# Side-chain changes in a minibinder against a Tenacibaculum histidine kinase

The target is a histidine kinase from Tenacibaculum, possibly a single domain of it.

Target sequence: MIQPNLTYIQKLANGDKDFEQQLLAVIQKEFPTEKTLYFNLLKEKKYNELAELIHKIKHKFTILGLEKETILASNFEKDIKEQNFNLQEKFETILNTISDFLTTI

Starting binder sequence: MSEEEKMKKIKDAKAEVVKILKRLRDKFGSKKEVKKNIKEYLKKHGVDLSDEEIEEVADFGVDLFDLIFGRFFQ

All structures and outcomes here are computed rather than measured, and each shift in binding reflects how a model rates the variant's predicted interface.

## Trial 1: D63→T

The change D63→T, in the binder's third helix, gives a poorer predicted binder than the starting design, which serves as the first reference. Aspartate lies against the target's H59 and forms a hydrogen bond with it. With threonine, the model cannot place the binder reliably, so the new contacts are unknown. A short side chain that branches close to the backbone may be less able to engage the histidine. The reference keeps D63.

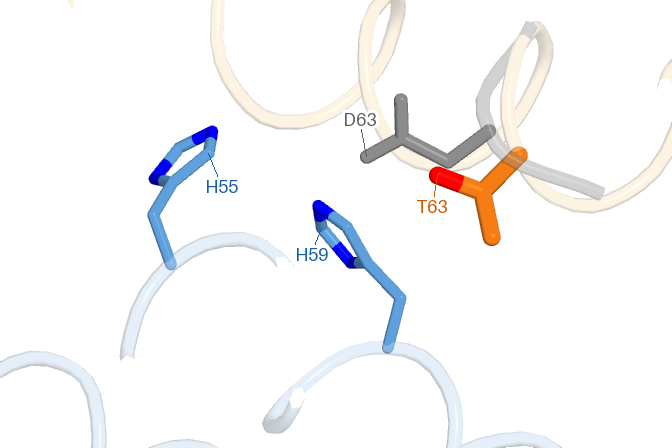
D63→T near the target's H55 and H59, with the old side chain in gray, the new one in orange and target residues in blue. Throughout, dashed lines are the polar contacts of just the one model drawn; the text follows the consensus of the predictions, so the two can differ.

## Trial 2: F72→E

With F72→E, computed binding stays about level. The position lies near the end of the binder's third helix, and neither phenylalanine nor glutamate makes steady contact with the target. That probably explains why exchanging an aromatic ring for a negative charge matters so little. The change is not kept.

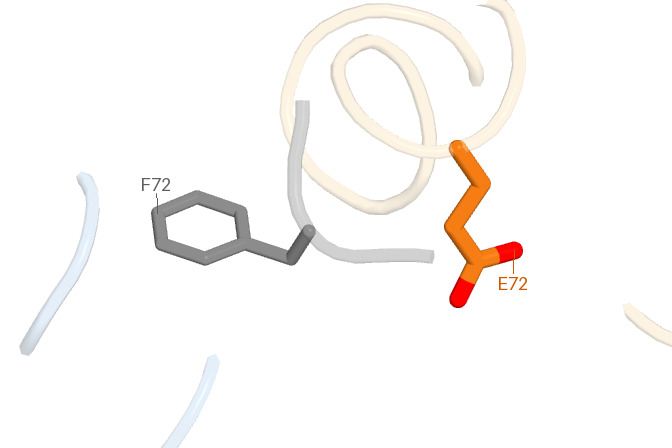
F72→E, with the old binder overlaid on the new pose and no target residue close enough to draw.

## Trial 3: F72→Y

F72→Y leaves predicted binding essentially unchanged. Tyrosine retains the ring and adds a hydroxyl, but it too finds no lasting partner on the target. Both substitutions suggest that this binder position lies outside the working interface, and F72 stays.

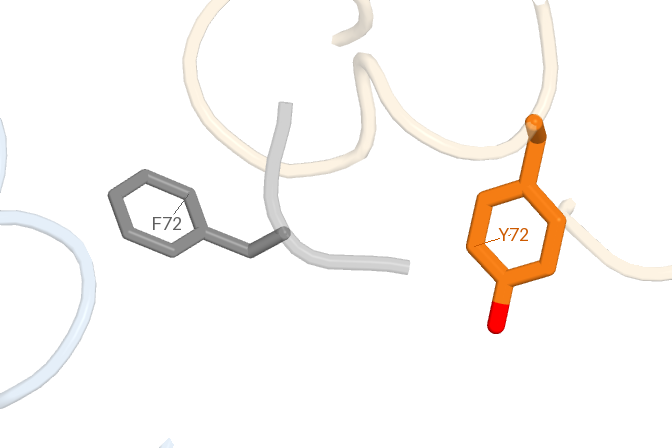
F72→Y, with the old binder superimposed on the new pose and no target residue near enough to show.

## Trial 4: I68→M

The change I68→M, in the binder's third helix, produces a much better predicted binder. Isoleucine rests against the target's F19 and L23, and methionine keeps these contacts while also reaching Q22. Both residues are nonpolar, but methionine is longer, unbranched and more flexible, which plausibly lets it settle along this largely hydrophobic face of a target helix. The M68 variant becomes the reference.

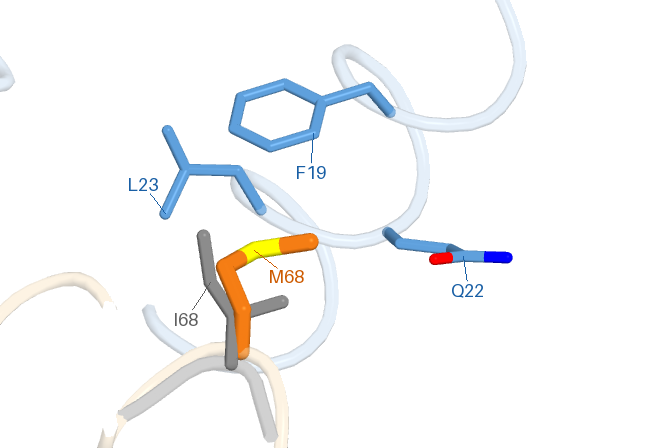
I68→M beside the target's F19, Q22 and L23.

## Trial 5: V18→I

Computed binding falls sharply with V18→I, in the binder's first helix. Valine nestles against the target's L12 and F19, whereas the isoleucine variant has no dependable predicted arrangement on the target. Isoleucine is larger by only a methylene group, so a reasonable inference is that valine already fills the available space. The reference retains V18.

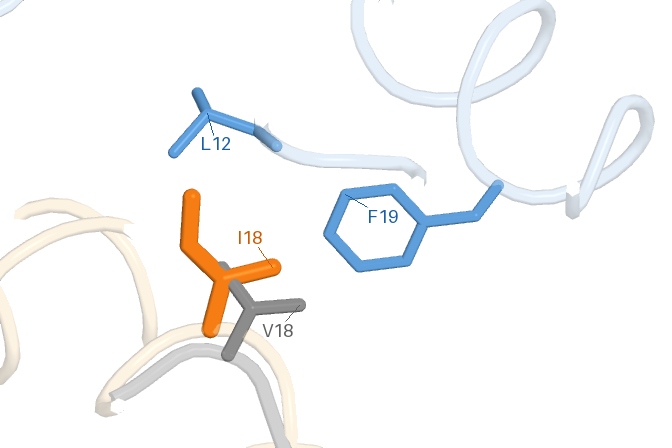
V18→I near the target's L12 and F19, with the variant overlaid on the earlier design's pose.

## Trial 6: M7→F

M7→F makes little difference to computed binding. Methionine, early in the binder's first helix, touches the target's E67, while phenylalanine leans on the target's I71 instead. A nonpolar neighbour suits an aromatic ring, but the new contact seems merely to make up for the lost one. M7 remains.

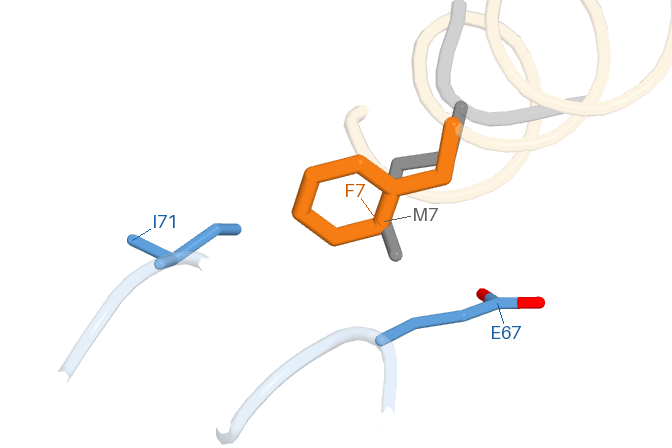
M7→F alongside the target's E67 and I71.

## Trial 7: N37→W

Computed binding goes up with N37→W, in the binder's second helix. Neither asparagine nor tryptophan touches the target consistently, so direct contact does not explain the gain. New interactions do appear elsewhere: the binder's K22 donates a hydrogen bond to the backbone of the target's A13, and the binder's L64 and F69 meet the target's I63 and F19, respectively. The large indole ring may adjust how the binder's helices sit together, although this is conjecture. W37 joins M68 in the reference.

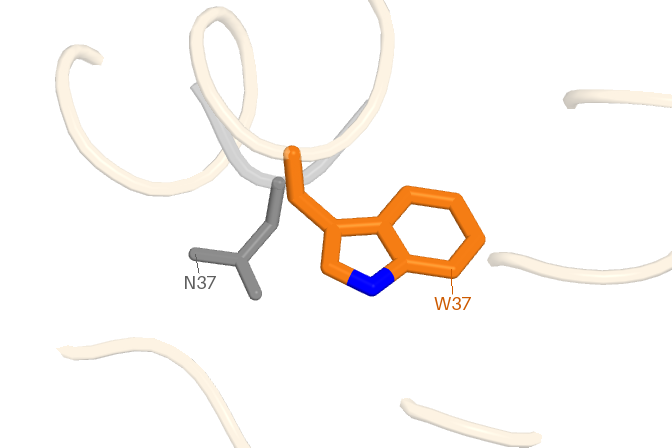
N37→W, with no target residue close enough to be drawn.

## Trial 8: M68→L

The M68→L variant is a poorer predicted binder. Leucine touches the target's F19, Q22 and L23, just as methionine does, and its backbone gains a hydrogen bond to Q22. The binder's D59 also comes to rest against the target's H55. These contacts do not account for the decline, but leucine, like isoleucine, is branched and shorter than methionine and may fit the surface less closely. M68 is retained.

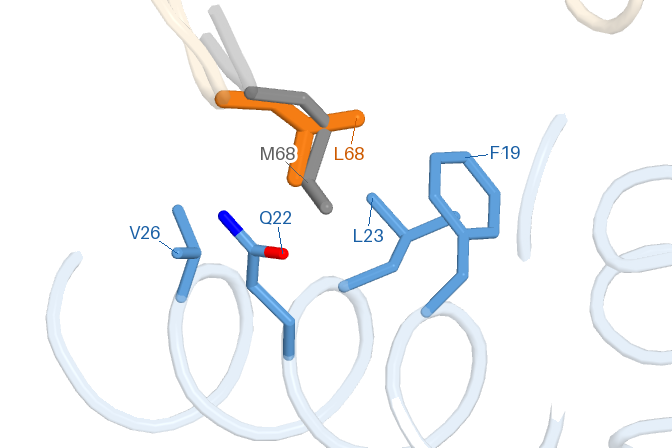
M68→L among the target's F19, Q22, L23 and V26.

## Trial 9: K19→R

With K19→R, in the binder's first helix, predicted binding holds roughly steady. Lysine only grazes N14, in a loop of the target, and arginine lies more fully against it. The positive charge is preserved, and the closer contact with this polar residue apparently adds little. The reference keeps K19.

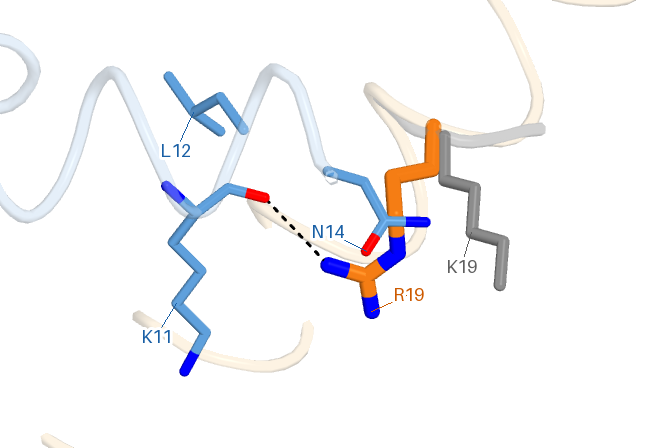
K19→R near the target's K11, L12 and N14.

## Trial 10: A15→Q

A15→Q, also in the binder's first helix, brings computed binding down. Alanine sits against the target's K11, and glutamine keeps that contact while adding a hydrogen bond to the lysine's backbone. However, the target's K11 loses its salt bridge with the binder's D12 and ends up near the binder's own K11, a like charge. Farther away, the binder's D59 gains contact with the target's H55. The larger side chain seems to disturb a favourable arrangement of charges, at a cost its hydrogen bond does not repay. A15 stays.

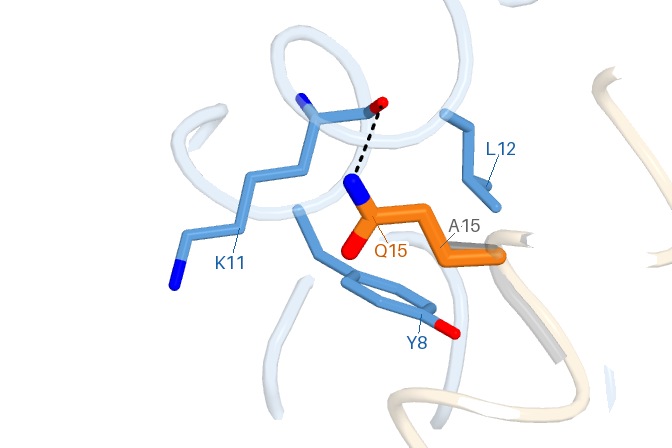
A15→Q next to the target's Y8, K11 and L12.

## Trial 11: K31→E

The change K31→E, in the binder's second helix, yields a poorer predicted binder. The original lysine lies near the target's K56, so reversing its charge might be expected to help. Yet glutamate forms no stable contact with the target, and the only gain is between the binder's D59 and the target's H55. The contacts leave the decline unexplained, and K31 is kept.

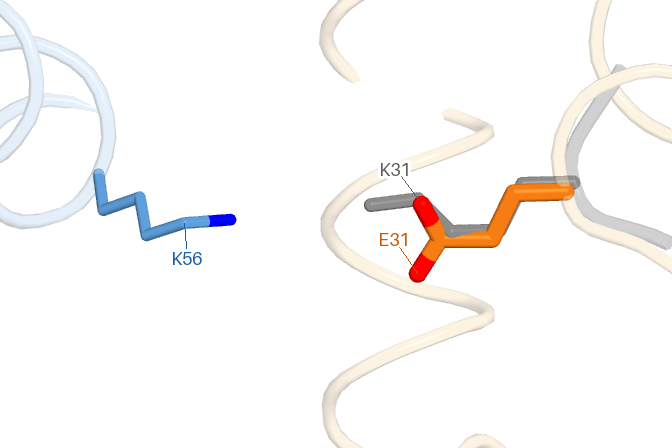
K31→E and the target's K56.

## Trial 12: D59→H

Computed binding drops steeply with D59→H, in the binder's third helix. Aspartate forms hydrogen bonds to the target's H55 and H59. The new histidine lies against the target's H55 and still bonds to it, but loses the link to the target's H59. A compact carboxylate can bridge neighbouring histidines, and a bulkier, mostly neutral ring probably cannot do so here. The reference retains D59.

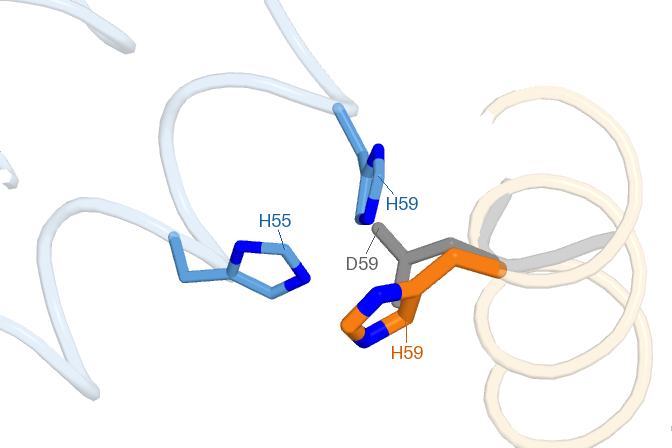
D59→H in the binder, facing the target's H55 and H59.

## Trial 13: A15→K

A15→K makes a far poorer predicted binder. Alanine fits against the target's K11, but with lysine in its place the model finds no trustworthy pose. As with glutamine, bulk is a likely problem, and a positive charge beside the target's lysine could explain why this loss is greater. The binder keeps A15.

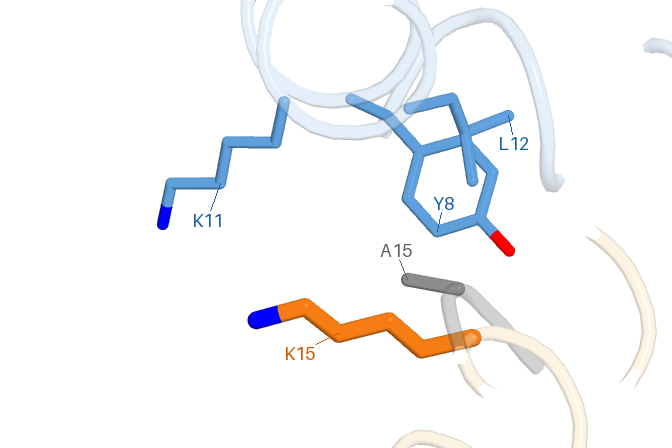
A15→K near the target's Y8, K11 and L12.

## Trial 14: D63→Y

The D63→Y variant is a better predicted binder. In the current reference, aspartate forms a salt bridge with the target's K56, besides touching and hydrogen bonding to the target's H59. Tyrosine gives up those polar links, lies against K56 and H59, and makes a hydrogen bond to the target's K60. The binder's L64 also gains contact with the target's F19.

A negative charge is therefore not required here in the model. Tyrosine probably offers both a broad ring for packing and a polar tip with long reach, features that threonine lacks. Y63 is carried into the reference with W37 and M68.

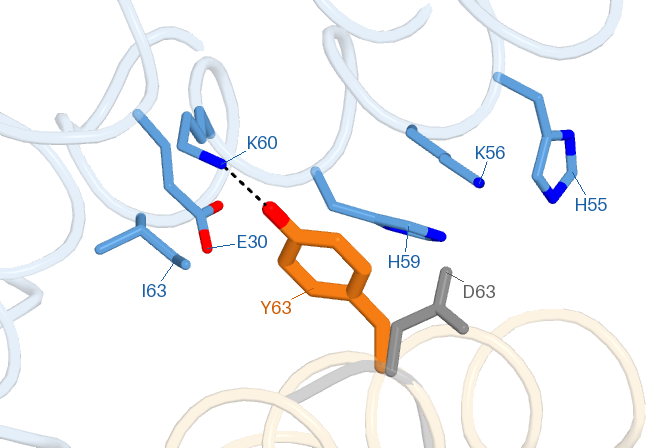
D63→Y surrounded by the target's E30, H55, K56, H59, K60 and I63.

## Trial 15: K19→Q

Predicted binding hardly moves with K19→Q. Lysine now rests against the target's N14, and glutamine does the same while adding a hydrogen bond to the backbone of the target's K11. The binder's A15 also picks up contact with the target's Y8. Since lysine, arginine and glutamine fare alike, the position appears to accept long polar side chains with or without a charge. K19 remains.

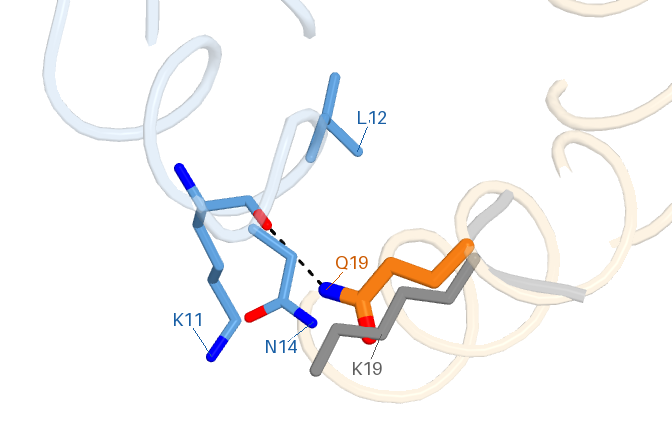
K19→Q beside the target's K11, L12 and N14.

## Trial 16: M68→E

With M68→E, computed binding goes down. Glutamate preserves methionine's contacts with the target's F19, Q22 and L23 and adds a hydrogen bond to the backbone of L23, but the binder's L64 loses touch with L23. Placing a carboxylate against a mostly nonpolar patch means shedding bound water, a penalty that likely outweighs the new bond. The reference keeps M68.

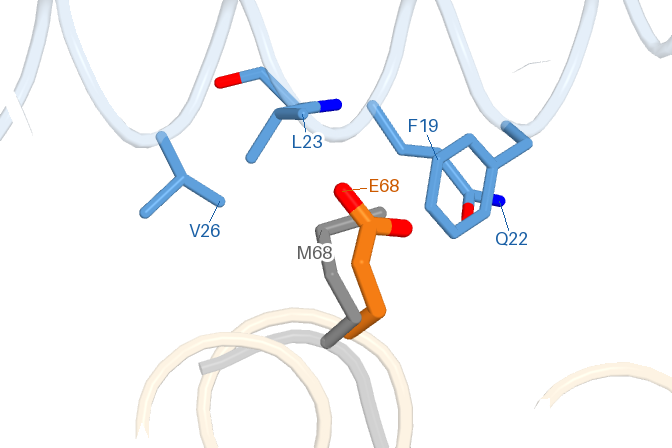
M68→E among the target's F19, Q22, L23 and V26.

## The resulting design

The best design overall carries N37→W, D63→Y and I68→M. It is a much better predicted binder than the starting design, and its interface is modelled with confidence.

Final binder sequence: MSEEEKMKKIKDAKAEVVKILKRLRDKFGSKKEVKKWIKEYLKKHGVDLSDEEIEEVADFGVYLFDLMFGRFFQ

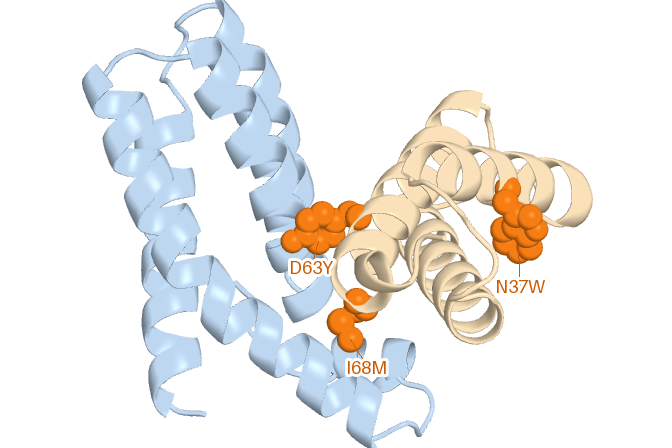
The final complex, with the target in pale blue, the binder in pale orange and the side chains that differ from the start as orange spheres.

## What the target wants from a binder

The predictions favour closely fitted nonpolar side chains over the target's L12, F19, L23, V26 and I63. The binder covers this surface with V18, F60, L64, L67, M68 and F69, of which only V18 and M68 were varied. Position 18 prefers valine to the larger isoleucine, while position 68 does best with methionine, which is long, flexible and uncharged.

Around the target's H55, K56, H59 and K60, the model favours a bridging aspartate at binder position 59 and a tyrosine at 63. Along the first helix, it prefers a small alanine at 15, amid salt bridges from the binder's K11, D12 and K22 to the target's E67, K11 and D16, respectively. Away from direct contact, tryptophan at binder position 37 and lysine at 31 are preferred for uncertain reasons, while positions 7, 19 and 72 tolerate the alternatives tried.

The predictions argue against extra bulk at binder positions 15 and 18, histidine at 59, threonine at 63, and branched or acidic residues at 68. They also suggest that an added hydrogen bond is worth little when it comes with a poorer fit or disturbs neighbouring contacts.